# Side-chain replacements in a minibinder against UPF0235 protein IRI77_36870

The target was the UPF0235 protein IRI77_36870 from Bryobacterales, or possibly one domain of it. Its binding site consisted mainly of strands, bordered by loops and part of a helix.

Target sequence: MDLDALRNSLKTDGRLALQIRVIPKSPKTQWAGELGDGSLKVKLAAVPEKGKANEELIRFLAGEFGVRRQQVEIVAGATNPHKQVRIIA

Starting minibinder, 68 residues long: MSLAELIRIGYDMAYKYLKEKGYLPLWAMFDITDEFKKNGLFDSEEAADEFSFKFFPIIKELREELNQ

Predicted starting complex, target first:
């Protein structure tokens, strides 16, 4: 998984599209590799209920890409472990 | 409109973008889904999600064909 390439794409395009697979109830929020379809796995230190996983994912991605939380949007899969995320610089 | 028909329309939109611009960024899929949402083409949030997740590998493959 090449995070620097993703960061450069965000800088170049001002926008970034990610497909994310979340794994909730983990001890630490962290990247957990890449699936064969290009999805990025993220372990979340959050329970899977009432938007807690979504809040933790947004916090994590904002930190990883150096943006504010409002610049990270879950566009698809809000109630699904498979999510599509838009980041706008 | 059926999922298959929306996929066909979305593919044509992505292909036109690619031919006109010479490149196809992955985030262009969200411009397509935003347009479909704006025009009321999805019957539900679940239908929009189903389209989005089925369309992602299609647009990714199209983008990769021209990296040659």
């Amino acid at each position: 998984m090449d995070l620097d390439a993703l960061r450069n794409s965000l800088k170049t395009d001002g926008r970034l599209a990610l497909q994310i697979r979340v794994i909730p109830k983990s001890p630490k929020t962290q990247w957990a590799g890449e699936l064969g379809d290009g999805s990025l796995k993220v372990k979340l230190a959050a329970v899977p209920e009432k938007g807690k996983a979504n809040e933790e994912l947004i916090r994590f991605l904002a930190g990883e890409f150096g943006v504010r939380r409002q610049q990270v949007e879950i566009v698809a899969g809000a109630t699904n472990p498979h999510k599509q995320v838009r980041i706008i610089a | 409109m059926s999922l298959a028909e929306l996929i066909r329309i979305g593919y044509d939109m992505a292909y036109k973008y690619l031919k006109e611009k010479g490149y196809l960024p992955l985030w262009a899929m969200f411009d397509i889904t935003d347009e479909f949402k704006k025009n009321g083409l999805f019957d539900s949030e679940e239908a929009a999600d189903e389209f989005s997740f089925k369309f992602f590998p299609i647009i990714k493959e199209l983008r990769e064909e021209l990296n040659q």

All structures and effects on binding described here were computed, and none was measured in a laboratory.

The starting binder met the target with helices 2 and 3. Helix 2 presented Trp27, Phe30, Asp31 and Asp34, the last two forming salt bridges with target Arg15 and Arg86, respectively. Helix 3 presented Asp49, Ser52, Phe53 and Phe56. Each variant was made from, and compared with, the parent sequence, meaning the best design up to that point.

1. W27I+D49F+S52Q had a large predicted cost for complex formation with the target. In the parent, Trp27 hydrogen-bonded to target Asp13 and lay against Arg15 and Leu16, Asp49 bonded to the backbone of target Gly77, and the backbone of Ser52 bonded to target Gln84. The variant could not be placed reliably on the target, and the loss could not be assigned to any one replacement.

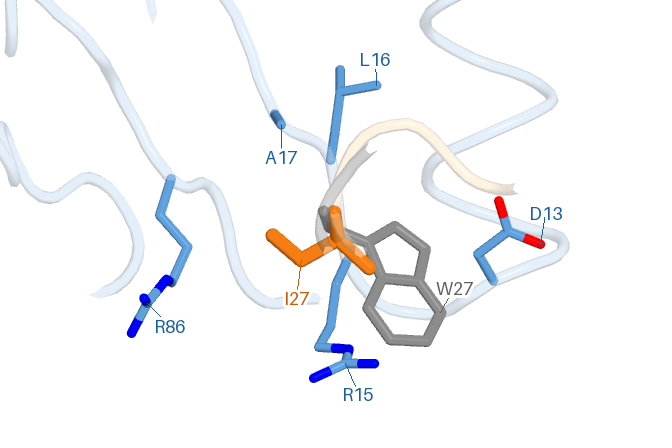
W27I beside target Asp13, Arg15, Leu16, Ala17 and Arg86, with the old side chain in gray, the new one in orange and target residues in blue. In every panel, a dashed line is a polar contact in that particular model; a bond that most other predictions lack is treated as absent in the text.

2. Our calculations indicated that S52V strongly disfavored complex formation. Valine at this helix 3 position touched target Ala76 and Gln84, but the backbone hydrogen bond to Gln84 disappeared, as did the bond from binder Trp27 to target Asp13. Binder Met29 and Phe56 gained contact with Gln84, suggesting that the branched side chain had shifted the binder at the expense of its hydrogen bonds.

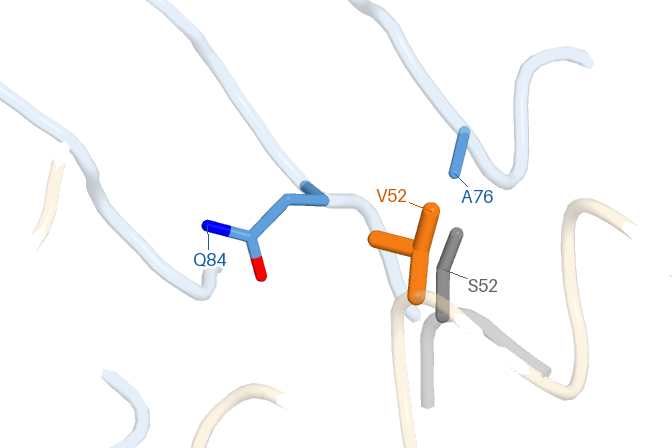
S52V with target Ala76 and Gln84.

3. W27Y was a likely improvement in predicted binding. Tyrosine on helix 2 still rested against target Asp13 and Arg15, although it gave up the tryptophan's hydrogen bond to Asp13 and its contact with Leu16. These contacts did not explain the gain, but they suggested that this particular hydrogen bond was dispensable. W27Y was carried forward into the parent sequence.

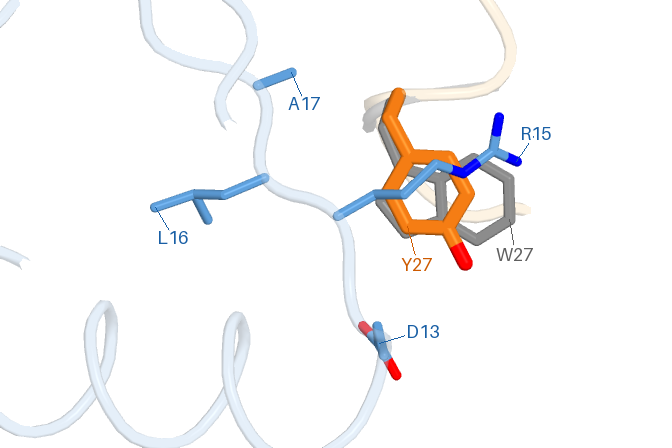
W27Y near target Asp13, Arg15, Leu16 and Ala17.

4. The complex bearing D49V was predicted to be far looser than that of the parent sequence. Binder Asp49, on helix 3, had sat against target Ala76 and hydrogen-bonded to the backbone of Gly77 in the adjoining loop. A valine side chain cannot make that bond, which may be why no dependable binding arrangement emerged.

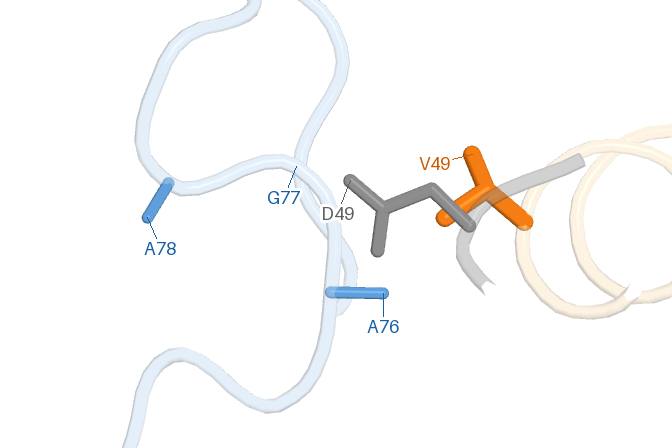
D49V alongside target Ala76, Gly77 and Ala78.

5. F53H was flagged for a large loss in computed affinity. Binder Phe53 had spread from helix 3 across target Gln19, Ala76, Gly77, His82, Lys83 and Gln84. With histidine, the binder's position became uncertain. Even polar residues offer carbon-rich surfaces for packing, and the smaller, more polar ring probably covered these less well.

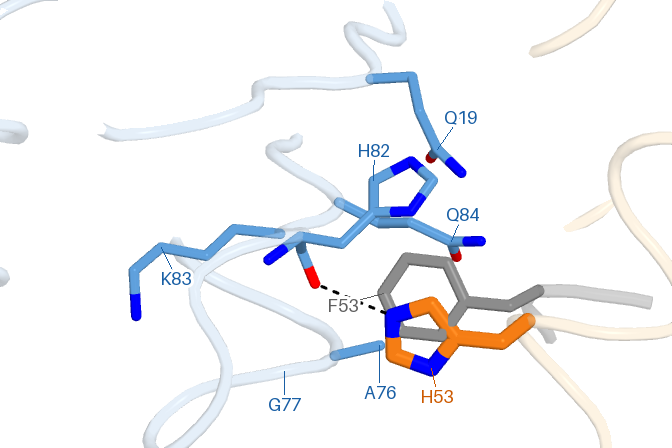
F53H among target Gln19, Ala76, Gly77, His82, Lys83 and Gln84.

6. For L26F+D34Y+K37F, the modelled consequence was a large loss in complex formation. In the parent's helix 2, Leu26 and Lys37 only grazed target Ala17 and Val75, respectively, while Asp34 paired with target Arg86. The variant gave no trustworthy complex. Removal of the charge pair was a plausible cause, although crowding by the new rings could also have contributed.

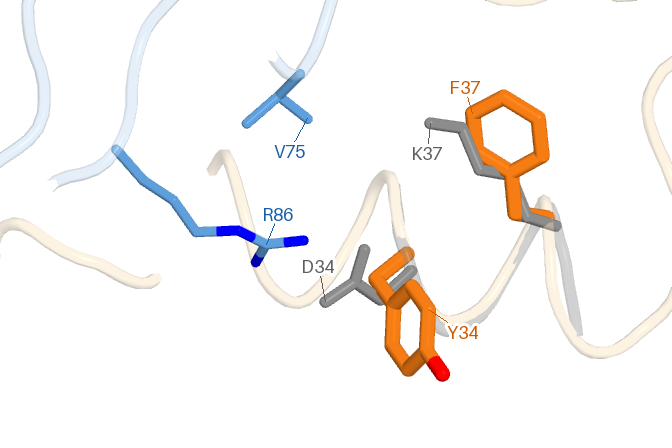
D34Y and K37F near target Val75 and Arg86, with the variant superimposed on the parent's pose.

7. The calculations indicated that K37W+S52Y+F53H heavily disfavored binding. Bulky rings replaced binder Lys37, at the fringe of target Val75, and binder Ser52, whose backbone bonded to target Gln84. No clear binding mode remained. F53H had already been damaging alone, so this variant showed only that the added rings did not rescue it.

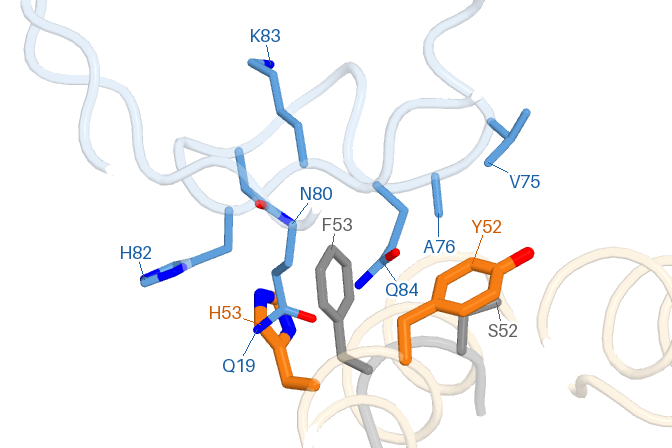
F53H and S52Y with nearby target residues, including Gln19, Ala76, His82 and Gln84.

8. D49Q was likely a major setback for modelled binding. Glutamine kept the contact with target Ala76 but lost the bond to the Gly77 backbone, and binder Phe53 also lost touch with Gly77. New hydrogen bonds from binder Tyr23 to target Asp13 and from binder Ser52 to target Gln84 did not compensate, nor did contact between binder Phe56 and target Gly38. The longer, neutral side chain apparently fitted the Gly77 loop poorly.

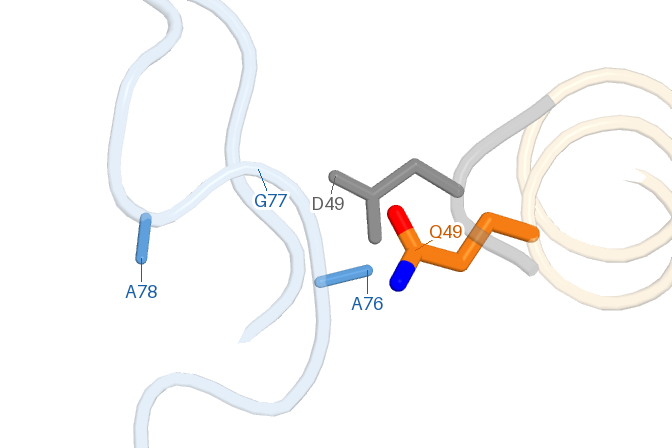
D49Q beside target Ala76, Gly77 and Ala78.

9. With D49N, the complex was expected to be much looser than with the parent sequence. Asparagine is nearly the same shape as aspartate, yet it only brushed target Ala76 and made no bond to Gly77. Binder Phe53 again lost Gly77, and binder Asp34 lost its salt bridge to target Arg86, while binder Pro57 reached target Asp37. Together with the valine and glutamine variants, this suggested that the carboxylate itself mattered.

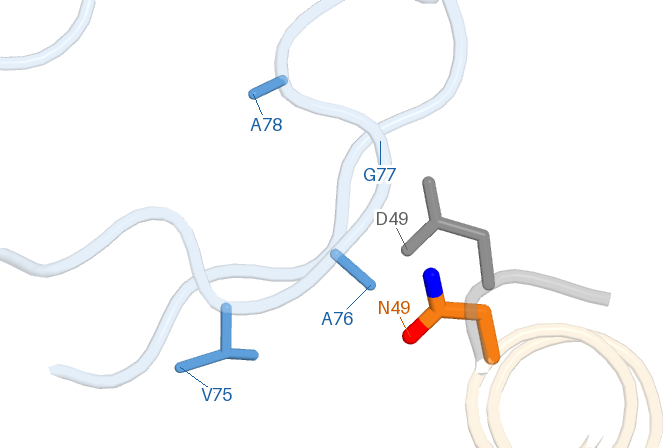
D49N near target Val75, Ala76, Gly77 and Ala78.

10. F30Y drew a flag for a steep drop in predicted affinity. Binder Phe30, on helix 2, had nestled against target Ala17, Val75, Gln84, Val85 and Arg86. Tyrosine adds only a hydroxyl, but the variant found no convincing position on the strands. Burying a polar group on this largely nonpolar patch may have been costly.

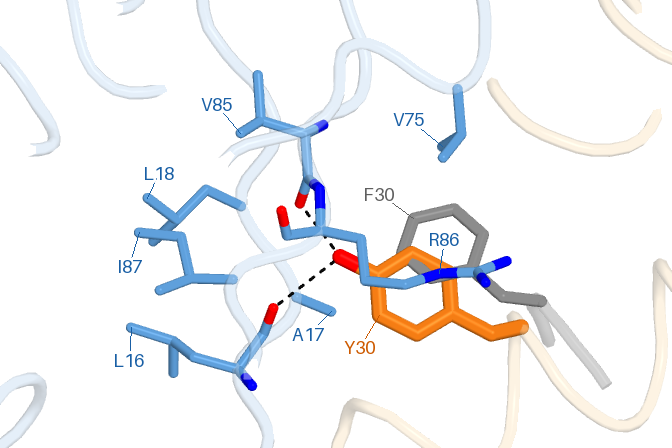
F30Y and surrounding target residues, including Ala17, Val75, Val85 and Arg86.

11. L26E+D34T+F53Y brought a large computed loss in complex formation. The replacements put a charge at a position near target Ala17, removed the partner of target Arg86, and added a hydroxyl to the ring that had covered target Gln19, His82 and their neighbors. Any of these could have hurt, and the modelled complex was too uncertain to distinguish among them.

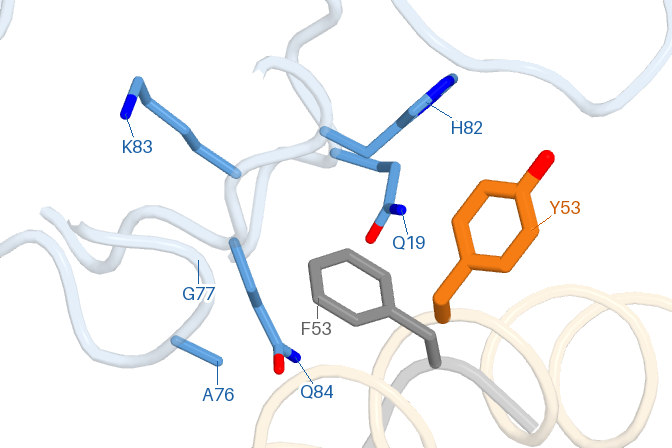
F53Y with target Gln19, Ala76, Gly77, His82, Lys83 and Gln84.

12. According to our calculations, F56W favored complex formation. Binder Phe56, on helix 3, had contacted only target Gln19, whereas tryptophan also reached Ala17, Leu18 and Gln84. In addition, binder Lys60 gained a hydrogen bond to the backbone of target Asp37. The larger ring probably covered strand surface that phenylalanine had left open. F56W joined W27Y in the parent sequence.

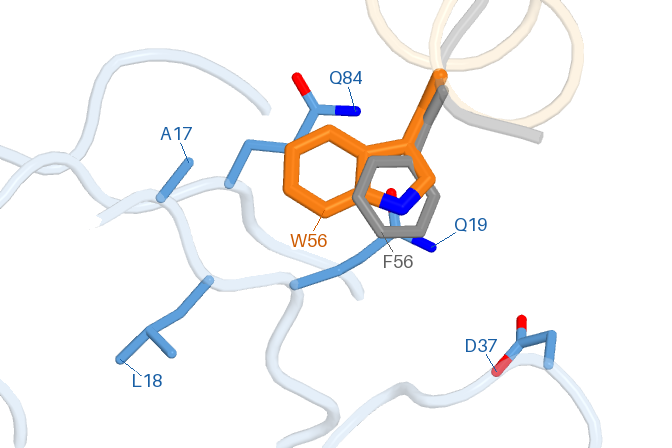
F56W beside target Ala17, Leu18, Gln19, Asp37 and Gln84.

13. D49V, tried on the new parent, was again a severe predicted setback. Binder Asp49 had still been touching target Ala76 and bonding to the Gly77 backbone, and without it the binder could not be positioned with confidence. The broader packing of Trp56 along the same helix apparently could not substitute for this polar anchor.

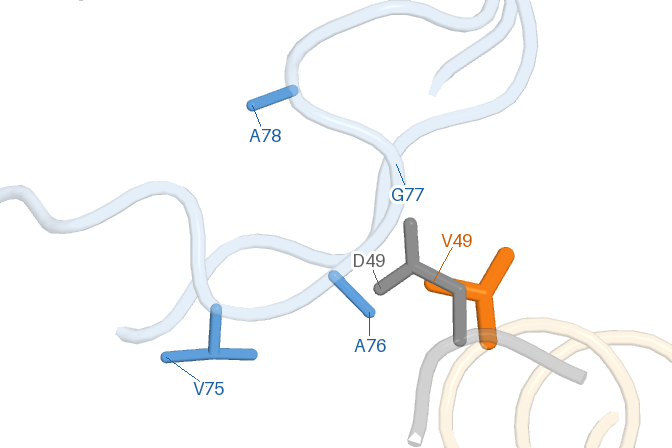
D49V with target Val75, Ala76, Gly77 and Ala78.

14. The binder bearing S52F was predicted to form a far looser complex than the parent sequence. Ser52 had approached target Gln84 closely enough to bond through its own backbone, and the variant had no well-defined placement. Considered alongside S52V, this suggested that the helix left little room here for a larger, nonpolar side chain.

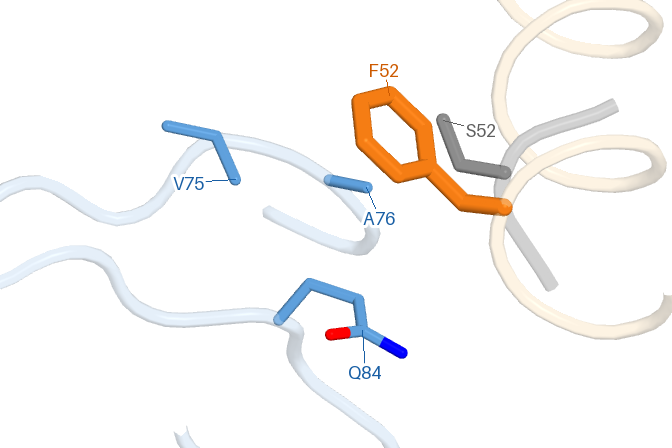
S52F near target Val75, Ala76 and Gln84.

15. D34E was flagged for a loss in modelled affinity, though a milder one than the preceding losses. Glutamate on helix 2 formed a salt bridge with target Arg86, just as aspartate had, so the contacts did not account for the difference. One possibility was that the longer side chain gave up more flexibility to make the same pairing.

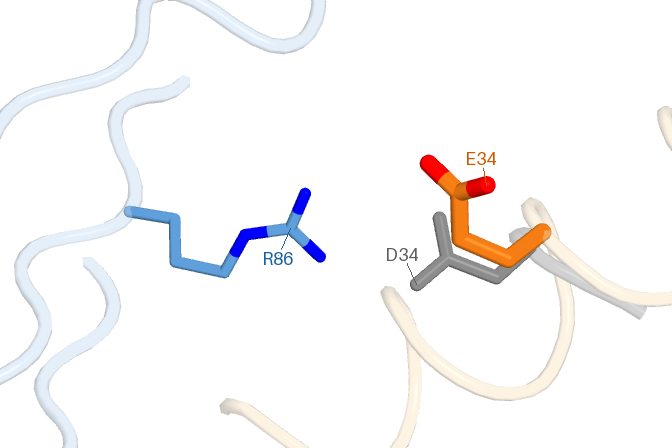
D34E with target Arg86.

16. Calculations on F30Y, now in the presence of Trp56, indicated that it strongly disfavored complex formation. This time the ring could be placed: it retained contact with target Ala17, Val75, Val85 and Arg86, lost Gln84, and hydrogen-bonded to the Val85 backbone. A buried hydroxyl must give up its bonds to water, and the new bond presumably did not repay that cost.

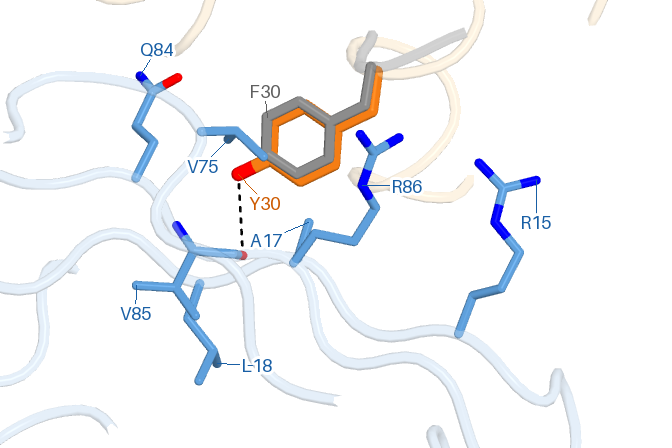
F30Y among target residues including Ala17, Val75, Gln84, Val85 and Arg86.

17. K16E+Y23R+Y27I was likely an improvement in computed binding. In a binder loop, Arg23 formed a salt bridge with target Asp13, where Tyr23 had made no lasting contact. Binder Ile27 let go of Asp13 but kept target Arg15 and added Leu16, Ala17 and Arg86. Position 16, on helix 1, had no consistent contact before or after. Arginine and isoleucine may have divided the polar and nonpolar work between them, although no replacement was tested alone. All three entered the parent sequence.

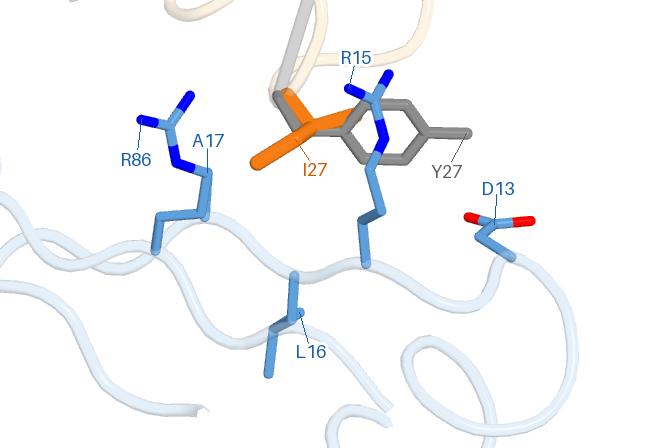
Y27I beside target Asp13, Arg15, Leu16, Ala17 and Arg86.

18. The predicted consequence of Y15R+Y17T+I27M was a large loss in complex formation. Binder Met27 touched the same target residues as Ile27. On helix 1, position 15 remained without stable contact, and Thr17 lost the tyrosine's faint contact with target Arg15. The salt bridge between binder Arg23 and target Asp13 also vanished, which may explain the loss, although the responsible replacement could not be identified.

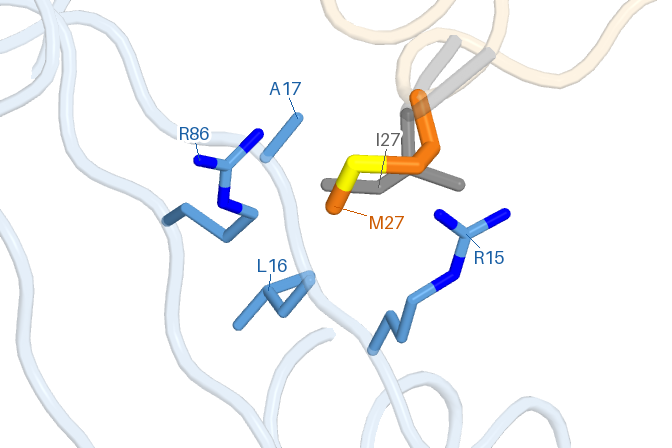
I27M with target Arg15, Leu16, Ala17 and Arg86.

19. The complex bearing K60Y was predicted to be about as tight as that of the parent sequence. In this parent, Lys60 on helix 3 only skimmed target Asp37. Tyrosine leaned on target Asp37 and Gly38, while binder Trp56 gained a hydrogen bond to the Asp37 backbone and lost contact with target Gln84. These changes may have cancelled out, and K60Y was not retained.

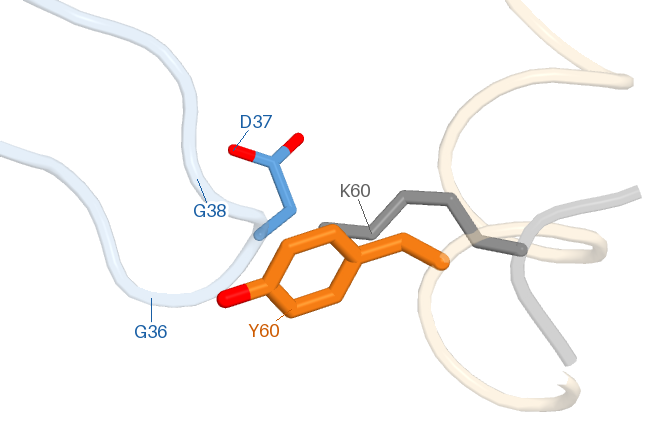
K60Y near target Gly36, Asp37 and Gly38.

The best design overall differed from the start by K16E+Y23R+W27I+F56W. It was predicted to bind far better than the starting design, with a confidently modelled interface.

Final sequence: MSLAELIRIGYDMAYEYLKEKGRLPLIAMFDITDEFKKNGLFDSEEAADEFSFKFWPIIKELREELNQ

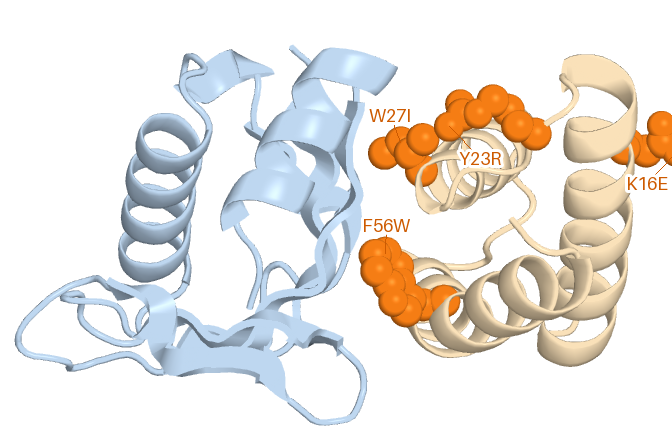
The whole final complex, with the target in pale blue, the binder in pale orange and the side chains that differ from the start as orange spheres.

Against this target, the predictions favored nonpolar side chains over the strands. Binder Phe30 covered the patch around target Ala17, Val75 and Val85, binder Phe53 lay among target Gln19, Ala76 and His82, and the larger Trp56 spanned target Ala17 to Gln19 and Gln84. At binder position 27, tyrosine was preferred to tryptophan, and isoleucine served in the best design as part of a combination with Arg23 and Glu16.

Around that core, the favored design matched the target's polar groups: binder Arg23 with target Asp13, binder Asp31 (never varied) with target Arg15, and binder Asp34, in preference to glutamate, with target Arg86. The predictions also favored aspartate at position 49, facing the backbone of target Gly77, and a small serine at position 52, beside target Gln84.

They argued against neutral replacements for binder Asp49, larger nonpolar side chains at 52, tyrosine at 30 and histidine at 53. Combinations that broke the salt bridge to target Asp13 or Arg86 also fared poorly, and extra contacts elsewhere did not restore predicted binding once the hydrogen bond at position 49 or 52 was lost.